Editing a nanobody against a Chryseobacterium cAMP-binding domain

Target sequence: MIEEDCLRLHGAVSRRFTAGTLLFSGFEEVGYYFQIVSGLITFTLTDAHRHNRICTISGRGEANYSILTDFPPLLDAIALTECSVLIMPKENFLFMVASEKGMMMHILKYLSEQLYNCMETNRIEFNKSPSDKIIELLHFLKFEETDQELFSLEIDLNLDQIAMMSGLNTEICIATIEKMEKDDSIKIRNGRIYF

Starting nanobody (VHH): DVQLVESGGGSVQAGGSLRLSCAASGRDLDDYVIAWFRQAPGKEREFVVAIEWYVGMKSYADSVKGRFTISVDNAKDTVYLQMNSLKPEDTAVYYCAAGEVDDDGNVEYDYWGLGTQVTVSS

Computed backbone of the complex, before any changes:
């Protein structure tokens, strides 16, 4: 969160995006910094089979600080709502960071807090039960299906894939799936899982 | 006023590459988007790619994404279109166009070049 007047002083301009607008694609070079003034932007993973996964939703004051790296973005940036941003060339942003007193420390502090939050999220995920991890995967796979009735989706993954995607070893995954069938969280028909 | 001059067109075999140039002259280009359009015989003119001069935001038509790359040389006021992995369906007259961008990202392309022919043989 950089003060908006400071961004404008360094050449930032206003831009609006309608909902659904693709700002940039993953793995494509991005040569600009933006900071959200209003609205929501999603950072989304899209695979070749059209399975979309929203990884983060960013709002007011959030920005693409990954531009401080030499790496391209990893995710698609898509306006979820109508958005307003302040946008500026990468060169202007880097100059501002180097020349404004205290700006570098401000960004370091912000990024350090984001790292701490990421570690806290991982600590919470580590404490989830095996069944919770599998249920979250199954909900993720079913989220965009038109039919949401119980057991309407055949899970097109084998046990090794489910274990890998849930962060479980295969033996724990098998035992957990057996428990989940027993408690009616899933159904198994002809060796196939339904959710 | 903005004046646009295209160059670099020609003939190439399928799978080949060409680099088009659009030299822009006029005053401050910072508020402008520079775009390439193309028109194949018997078809309507279609959008290919654009770049906002100031921030460098790019947009590509789906048919060229991954094969075409747009870039700017500020020192020469020139936009380049690198076209790789060319296909016969890329055969067209390519036009450089320019227009001011508003806060909503809308562009009315008021300035056009005369076009340069690109021919891709099978």
């Amino acid at each position: 969160m950089i003060e908006e007047d400071c961004l404008r002083l360094h050449g930032a301009v206003s831009r609006r995006f309608t909902a659904g607008t693709l700002l940039f694609s993953g793995f494509e070079e991005v040569g600009y910094y933006f900071q959200i003034v209003s609205g929501l932007i999603t950072f989304t993973l899209t695979d070749a089979h059209r399975h979309n996964r929203i990884c983060t939703i960013s709002g007011r004051g959030e920005a693409n600080y990954s531009i401080l790296t030499d790496f391209p973005p990893l995710l698609d940036a898509i306006a979820l709502t109508e958005c307003s941003v302040l946008i500026m060339p990468k060169e202007n942003f880097l100059f501002m960071v180097a020349s404004e007193k205290g700006m570098m420390m401000h960004i370091l502090k912000y990024l350090s807090e984001q790292l701490y939050n990421c570690m806290e999220t991982n600590r919470i995920e580590f404490n989830k039960s095996p069944s919770d991890k599998i249920i979250e995967l199954l909900h993720f796979l079913k989220f965009e299906e038109t039919d949401q009735e119980l057991f309407s989706l055949e899970i097109d993954l084998n046990l090794d894939q489910i274990a890998m995607m849930s962060g479980l070893n295969t033996e724990i995954c098998i035992a957990t799936i057996e428990k989940m069938e027993k408690d009616d969280s899933i159904k198994i028909r002809n060796g196939r899982i339904y959710f | 006023d903005v004046q646009l001059v295209e160059s670099g067109g020609g003939s190439v075999q399928a799978g080949g590459s060409l680099r088009l140039s659009c030299a822009a002259s006029g005053r401050d280009l910072d508020d402008y988007v520079i775009a390439w359009f193309r028109q194949a015989p018997g078809k309507e003119r279609e959008f290919v790619v654009a770049i906002e001069w100031y921030v460098g935001m790019k947009s590509y038509a789906d048919s060229v994404k991954g094969r075409f790359t747009i870039s700017v040389d500020n020192a020469k006021d020139t936009v380049y279109l690198q076209m790789n992995s060319l296909k016969p369906e890329d055969t067209a007259v390519y036009y450089c166009a320019a227009g001011e961008v508003d806060d909503d990202g809308n562009v009315e392309y008021d300035y056009w070049g005369l076009g340069t022919q690109v021919t891709v043989s099978s």

The target was a cAMP-binding domain of the kind found in CRP and protein kinase regulatory subunits, from the Chryseobacterium group. The site covered strand residues Val13 to Phe17, Tyr32 and Ile87 to Pro89, plus nearby loops and the helical Asn92. The binder met it with CDR2 (including positions 52 to 58) and CDR3 (including 101 to 105), numbered sequentially rather than by an antibody scheme.

All structures and outcomes here were computed, and none was verified experimentally. Each design was made from and compared with the reference, meaning the best design so far. Edited residues always belong to the binder, and the residues they touch belong to the target.

Design 1. The edits were Val55→Tyr and Gly105→Asp. Val55 had packed against Ile87 and Met88, while Gly105 only grazed Arg15 and Arg16. The design came out far behind in the prediction, with no reliable binding pose. Tyrosine may have been too bulky, but either edit could have been responsible.

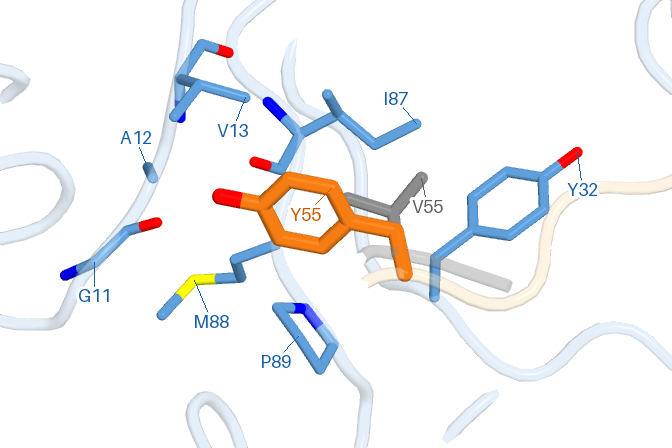
Val55→Tyr overlaid on the earlier pose near Ile87, Met88 and Pro89, with the old side chain gray, the new one orange and target residues blue. Dashes in these pictures mark polar contacts in a single prediction; some don't hold up in repeat predictions, and the text doesn't count them.

Design 2. Met57→Lys was paired with Asp103→Glu. Met57 had rested on Phe17 and Tyr32, and Asp103 had formed a backbone hydrogen bond with Arg16. Predicted affinity was lower. Lys57 kept the aromatic contacts and reached Leu23, while Glu103 added packing and a salt bridge with Arg16. Placing a charge among hydrophobic residues at 57 seemed the likelier cost.

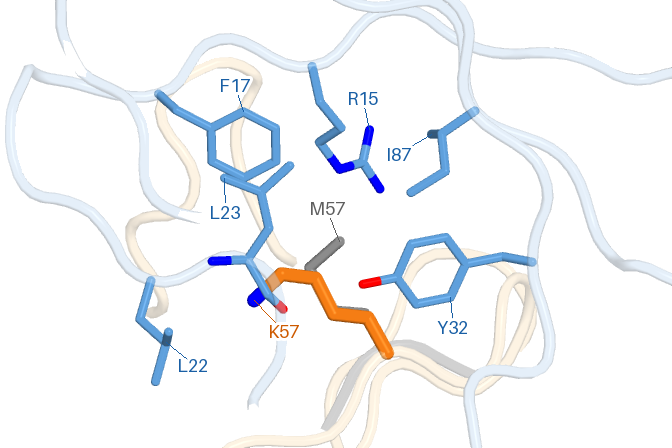
Met57→Lys beside Phe17, Leu23 and Tyr32.

Design 3. This combined Tyr54→Met with Gly105→Asp. Tyr54 had packed on Gly11 and Pro89 and hydrogen-bonded to Asn92 and the Gly11 backbone; Gly105 had little contact. The pair was predicted to impair binding severely, and the complex could not be placed with confidence. Methionine lacks tyrosine's hydroxyl, though Asp105 also remained a suspect.

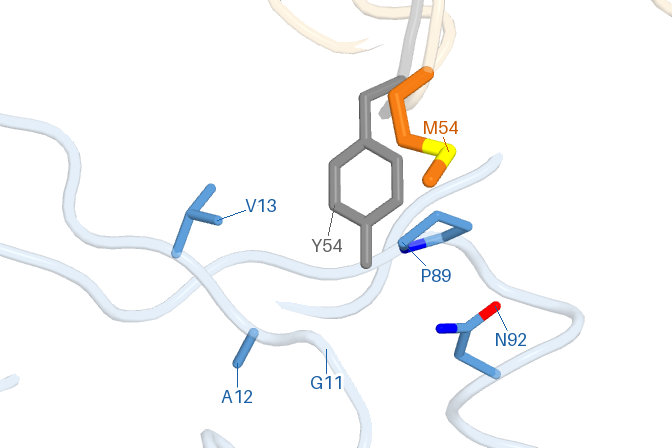
Tyr54→Met overlaid on the earlier pose near Gly11, Pro89 and Asn92.

Design 4. Tyr54→Leu replaced the ring lying against Gly11 and Pro89, and Val101→Tyr enlarged a residue that just brushed Arg15. Predicted affinity was much lower, with no dependable pose. Leucine could not supply the side-chain hydrogen bonds, but the added bulk at 101 may also have mattered.

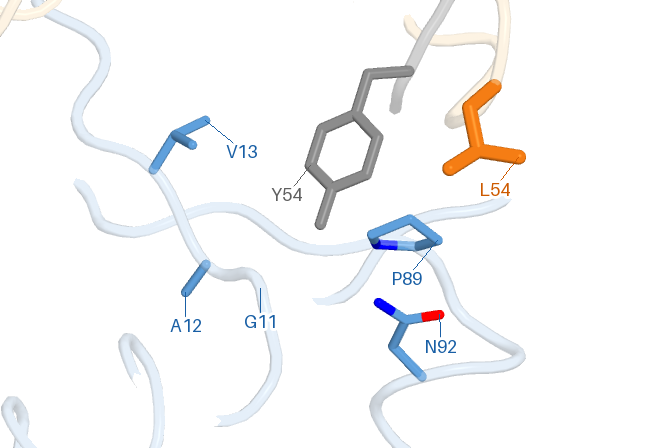
Tyr54→Leu with Gly11, Pro89 and Asn92.

Design 5. Val55→Asp and Met57→Tyr changed the residues covering Ile87 and Met88, and Phe17 and Tyr32, respectively. Together they were predicted to be highly damaging, leaving the binding mode uncertain. A carboxylate on a greasy surface or a crowded ring at 57 could each explain this.

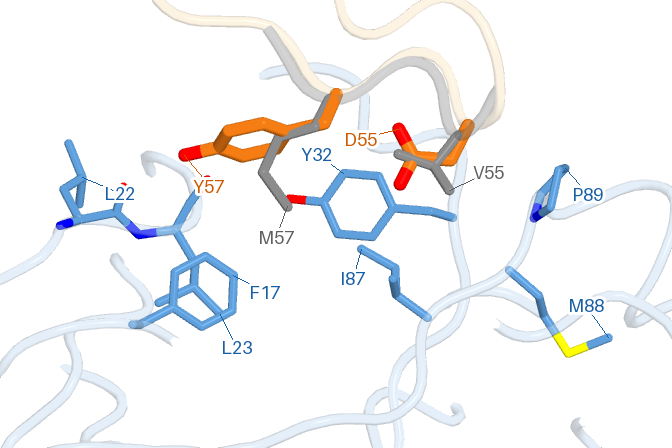
Val55→Asp and Met57→Tyr overlaid on the earlier pose near Phe17, Tyr32, Ile87 and Met88.

Design 6. Tyr54→Asn shortened the residue spanning Gly11, Pro89 and Asn92, and Asp103→Glu lengthened the backbone partner of Arg16. The prediction put this far behind and gave no convincing pose. Asparagine can form hydrogen bonds but probably lacked the reach and flat surface of tyrosine, although its effect was not isolated.

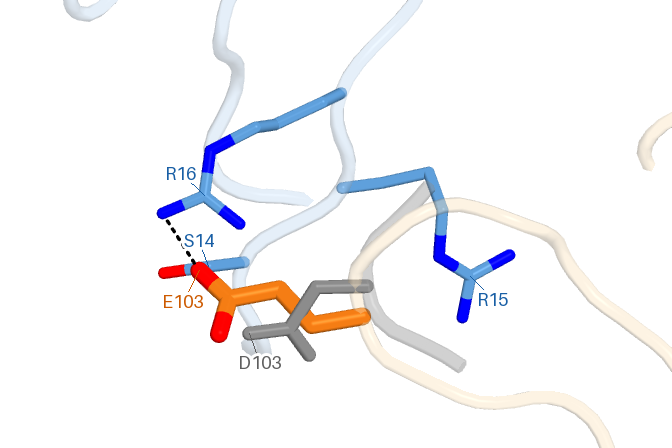
Asp103→Glu next to Ser14, Arg15 and Arg16.

Design 7. Val55→Ile alone added a methylene group to the residue on Ile87 and Met88. It was predicted to be tolerated, with essentially no change, so the reference stayed. Ile55 also reached Val13, Tyr32 and Pro89. The patch apparently had room for it, but wider contact brought no predicted gain.

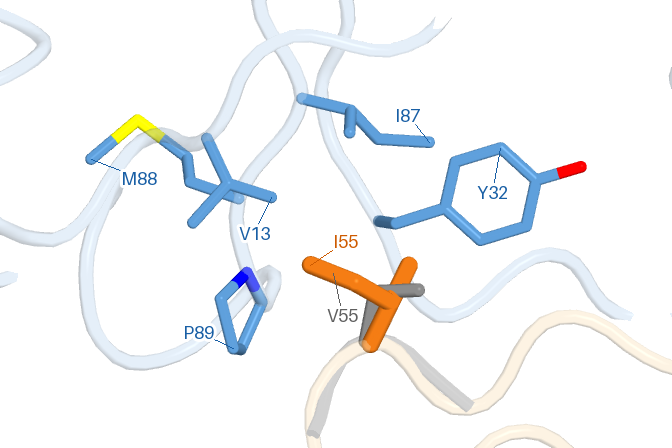
Val55→Ile among Val13, Tyr32, Ile87, Met88 and Pro89.

Design 8. Glu52→Asp shortened the salt-bridge partner of Arg15, and Met57→Leu put a branched side chain on Phe17 and Tyr32. This came out behind in the prediction. Asp52 kept the bridge and Leu57 added Arg15 and Ile87, but the pose shifted. Binder Val55 gained packing and Lys58 paired with target Glu28, while the Tyr54 bond to Asn92 and the Asp103 and Asp104 links to Arg16 were lost. The shorter acid may have pulled the binder out of register.

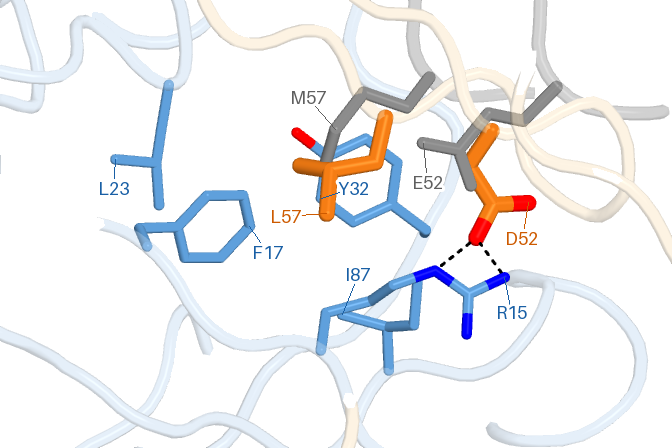
Glu52→Asp and Met57→Leu with Arg15, Phe17, Tyr32 and Ile87.

Design 9. Tyr54→Val was the only edit, at the position contacting Gly11, Pro89 and Asn92. Predicted affinity dropped sharply, and no trustworthy pose emerged. Replacing the tyrosine was therefore enough by itself, presumably because valine offered neither its length nor its hydroxyl.

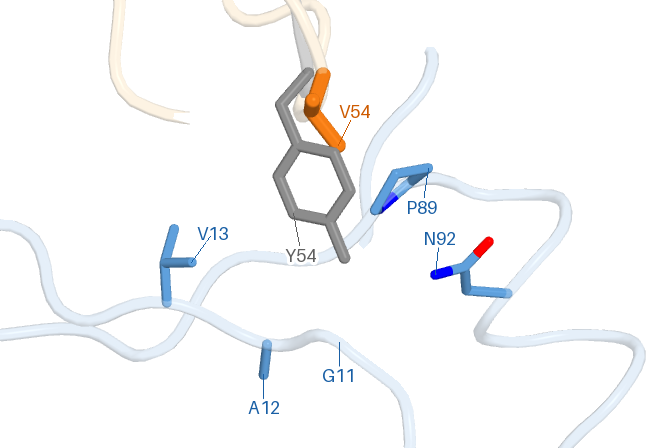
Tyr54→Val near Gly11, Pro89 and Asn92.

Design 10. Glu52→Ala removed the acid paired with Arg15, and Asp102→Asn neutralized another at that arginine's fringe. The edits were predicted to impair binding greatly, with no well-defined complex. The lost salt bridge was the more obvious cause, though the two were not separated.

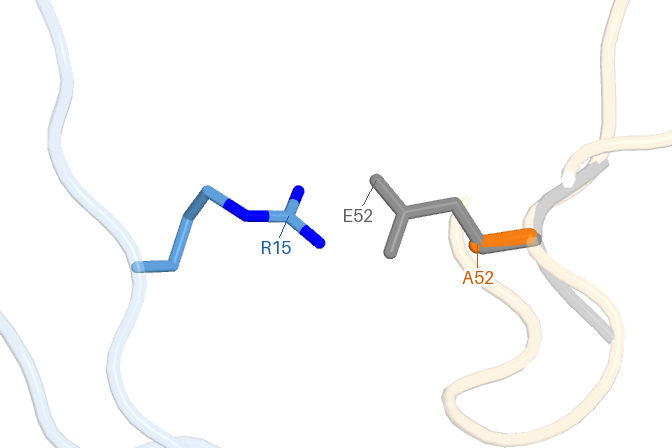
Glu52→Ala overlaid on the earlier pose beside Arg15.

Design 11. Tyr54→Gly deleted the side chain that had bridged Gly11, Pro89 and Asn92. The design fell far behind in the prediction and had no reliable pose. As with valine, the loss of ring packing and hydrogen bonding was the likely reason.

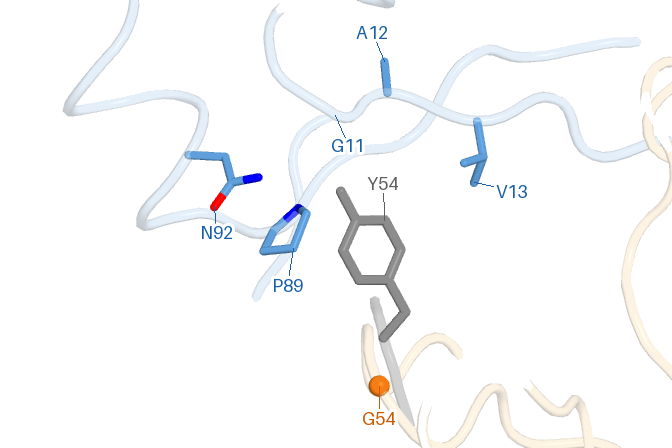
Tyr54→Gly with Gly11, Val13, Pro89 and Asn92.

Design 12. Asp103→Glu was made alone, where aspartate had held Arg16 through the backbone. It was predicted to improve binding and became the reference. Glu103 kept that bond, packed on Ser14 and Arg16, and formed a salt bridge with Arg16, probably thanks to its extra reach. This pointed to Lys57 and Asn54 as the liabilities in designs 2 and 6.

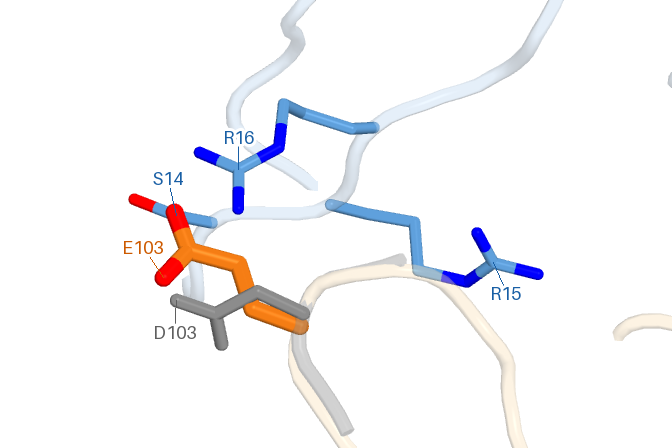
Asp103→Glu alongside Ser14, Arg15 and Arg16.

Design 13. Tyr54→Arg replaced the ring on Gly11 and Pro89, and Gly105→Glu added an acid where glycine had skimmed Arg15. Predicted affinity was far lower, and the pose was unresolved. Losing the tyrosine fitted earlier results, so little could be concluded about Glu105.

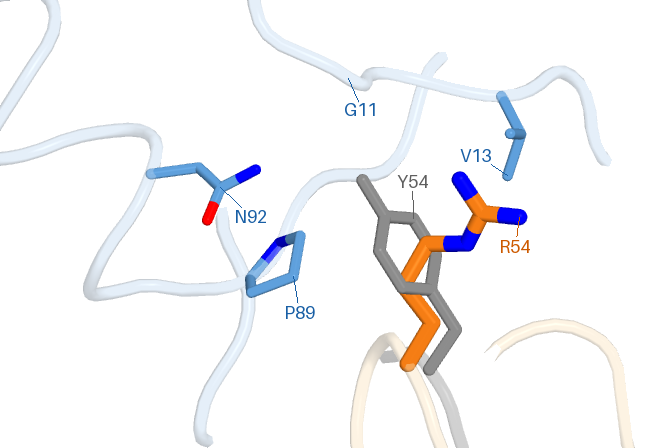
Tyr54→Arg near Gly11, Pro89 and Asn92.

Design 14. Asp102→Thr and Gly105→Arg changed two residues that had scarcely met Arg15. The design came out ahead in the prediction and became the reference. Thr102 stayed peripheral, whereas Arg105 packed on Arg15 and Phe17. Binder Glu52 and Val101 also gained packing on Arg15, and Tyr54 on Val13. Arginine's flat guanidinium can stack on aromatic rings and even other arginines, which may have helped, though Thr102 could share the credit.

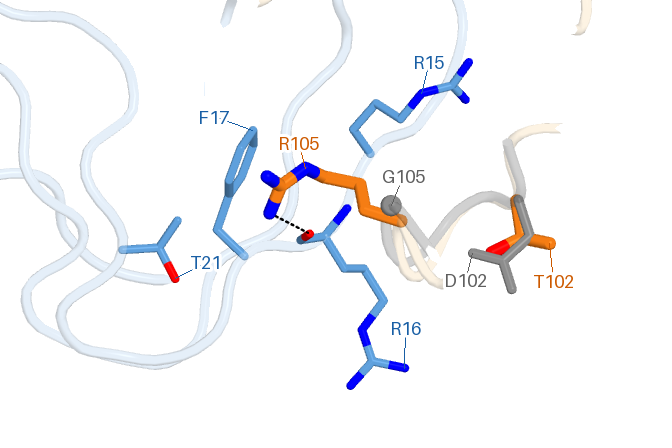
Asp102→Thr and Gly105→Arg with Arg15, Arg16 and Phe17.

Design 15. Met57→Leu was joined by Val101→Pro. Met57 had lain on Phe17 and Tyr32, and Val101 on Arg15. The combination was predicted to be advantageous and was carried forward as the reference. Leu57 added Ile87, while Pro101 hardly touched Arg15. Binder Val55 gained Pro89 and Lys58 formed a salt bridge with Glu28, though Tyr54 lost Val13 and Lys65 lost a hydrogen bond to Ser25. Leucine may have fitted the patch better, or proline may have stiffened CDR3. The result also cast suspicion on Asp52 in design 8.

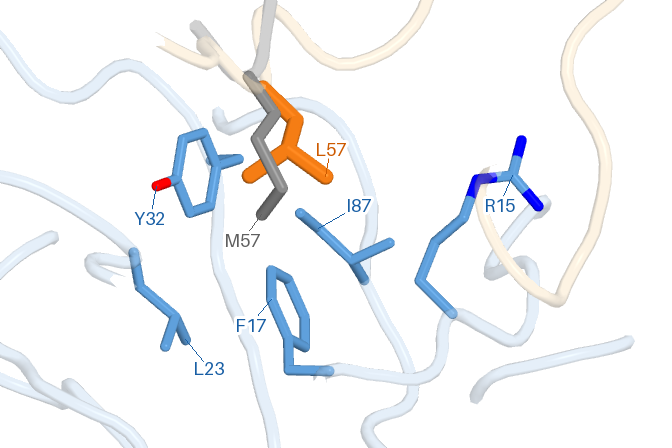
Met57→Leu against Phe17, Tyr32 and Ile87.

Design 16. Tyr54→Arg came with Glu103→Asp. Tyr54 still contacted Gly11, Pro89 and Asn92, while Glu103 now had only its Ser14 packing and backbone bond to Arg16. Predicted affinity was lower. Asp103 preserved those contacts, but Arg54 merely brushed Pro89, and binder Val55 lost Met88. The missing tyrosine interactions were the likelier cause.

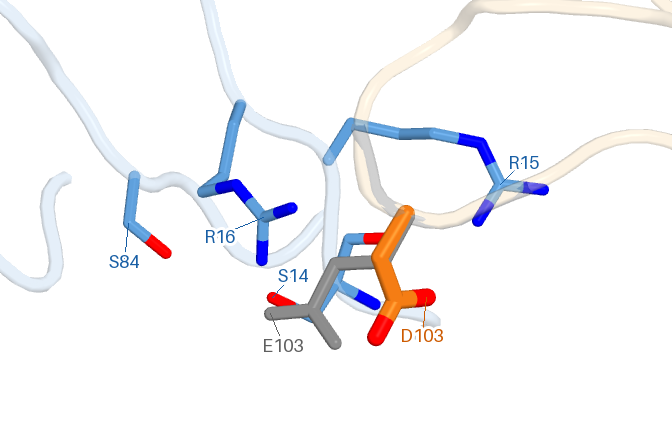
Glu103→Asp beside Ser14, Arg15 and Arg16.

Design 17. Arg105→Lys kept the charge on the residue packed against Arg15 and Phe17. This single edit was predicted to impair binding. Lys105 retained Phe17 but not Arg15, which binder Glu103 now touched. Arginine's shape therefore seemed to matter beyond its charge.

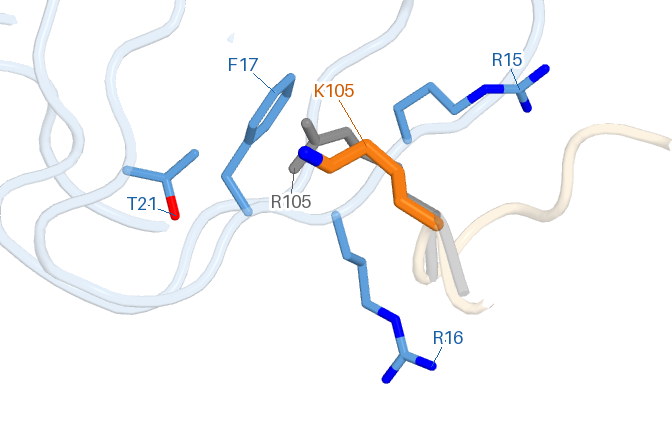
Arg105→Lys with Arg15 and Phe17.

Design 18. Asp104→Tyr replaced a salt-bridge partner of Arg16, and Arg105→Lys again altered the residue on Arg15 and Phe17. The prediction placed it far behind. Tyr104 packed on Arg16 without the bridge, and Lys105 had no persistent contact, although binder Glu103 gained packing on both arginines. Since the drop exceeded that for lysine alone, losing the acid probably added to it.

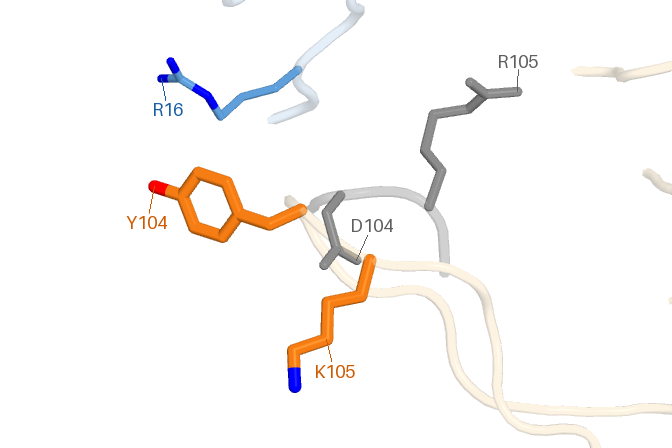
Asp104→Tyr and Arg105→Lys near Arg16, with the earlier binder overlaid on the new pose.

The best overall was design 15, which carried Met57→Leu, Val101→Pro, Asp102→Thr, Asp103→Glu and Gly105→Arg. It came out far ahead of the start in the prediction, with a confidently modelled interface.

Final sequence: DVQLVESGGGSVQAGGSLRLSCAASGRDLDDYVIAWFRQAPGKEREFVVAIEWYVGLKSYADSVKGRFTISVDNAKDTVYLQMNSLKPEDTAVYYCAAGEPTEDRNVEYDYWGLGTQVTVSS

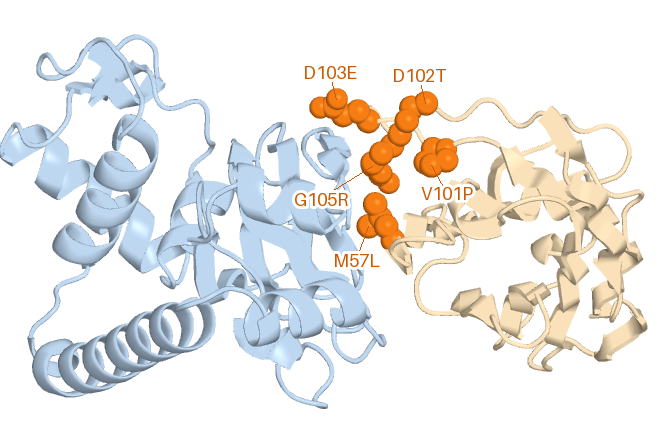
The final complex, with the target pale blue, the binder pale orange and side chains that differ from the start as orange spheres.

For this target, the predictions favored tyrosine at binder position 54, lying on Gly11 and Pro89 and hydrogen-bonding to Gly11 and Asn92. Every design that replaced it fell behind. Beside it, they favored aliphatic side chains on the hydrophobic patch: valine or isoleucine at 55 over Ile87 and Met88, and leucine at 57 over Phe17 and Tyr32. Designs with charged residues or tyrosine at either position fared poorly, although always with a second edit present.

Around the target's arginines, the predictions favored Glu52 paired with Arg15, Asp104 paired with Arg16, and glutamate at 103 with its backbone bonded to Arg16. Position 105 did best with arginine packed on Arg15 and Phe17. Pro101 and Thr102 made little contact and their individual value was not established. The same uncertainty applied to the supporting contacts of binder Lys58 and Tyr60 with Glu28, and of Lys65 with Leu22. The changes to avoid, as predicted, were replacing Tyr54, using lysine at 105 and, less certainly, shortening Glu52 or removing the acid at 52 or 104.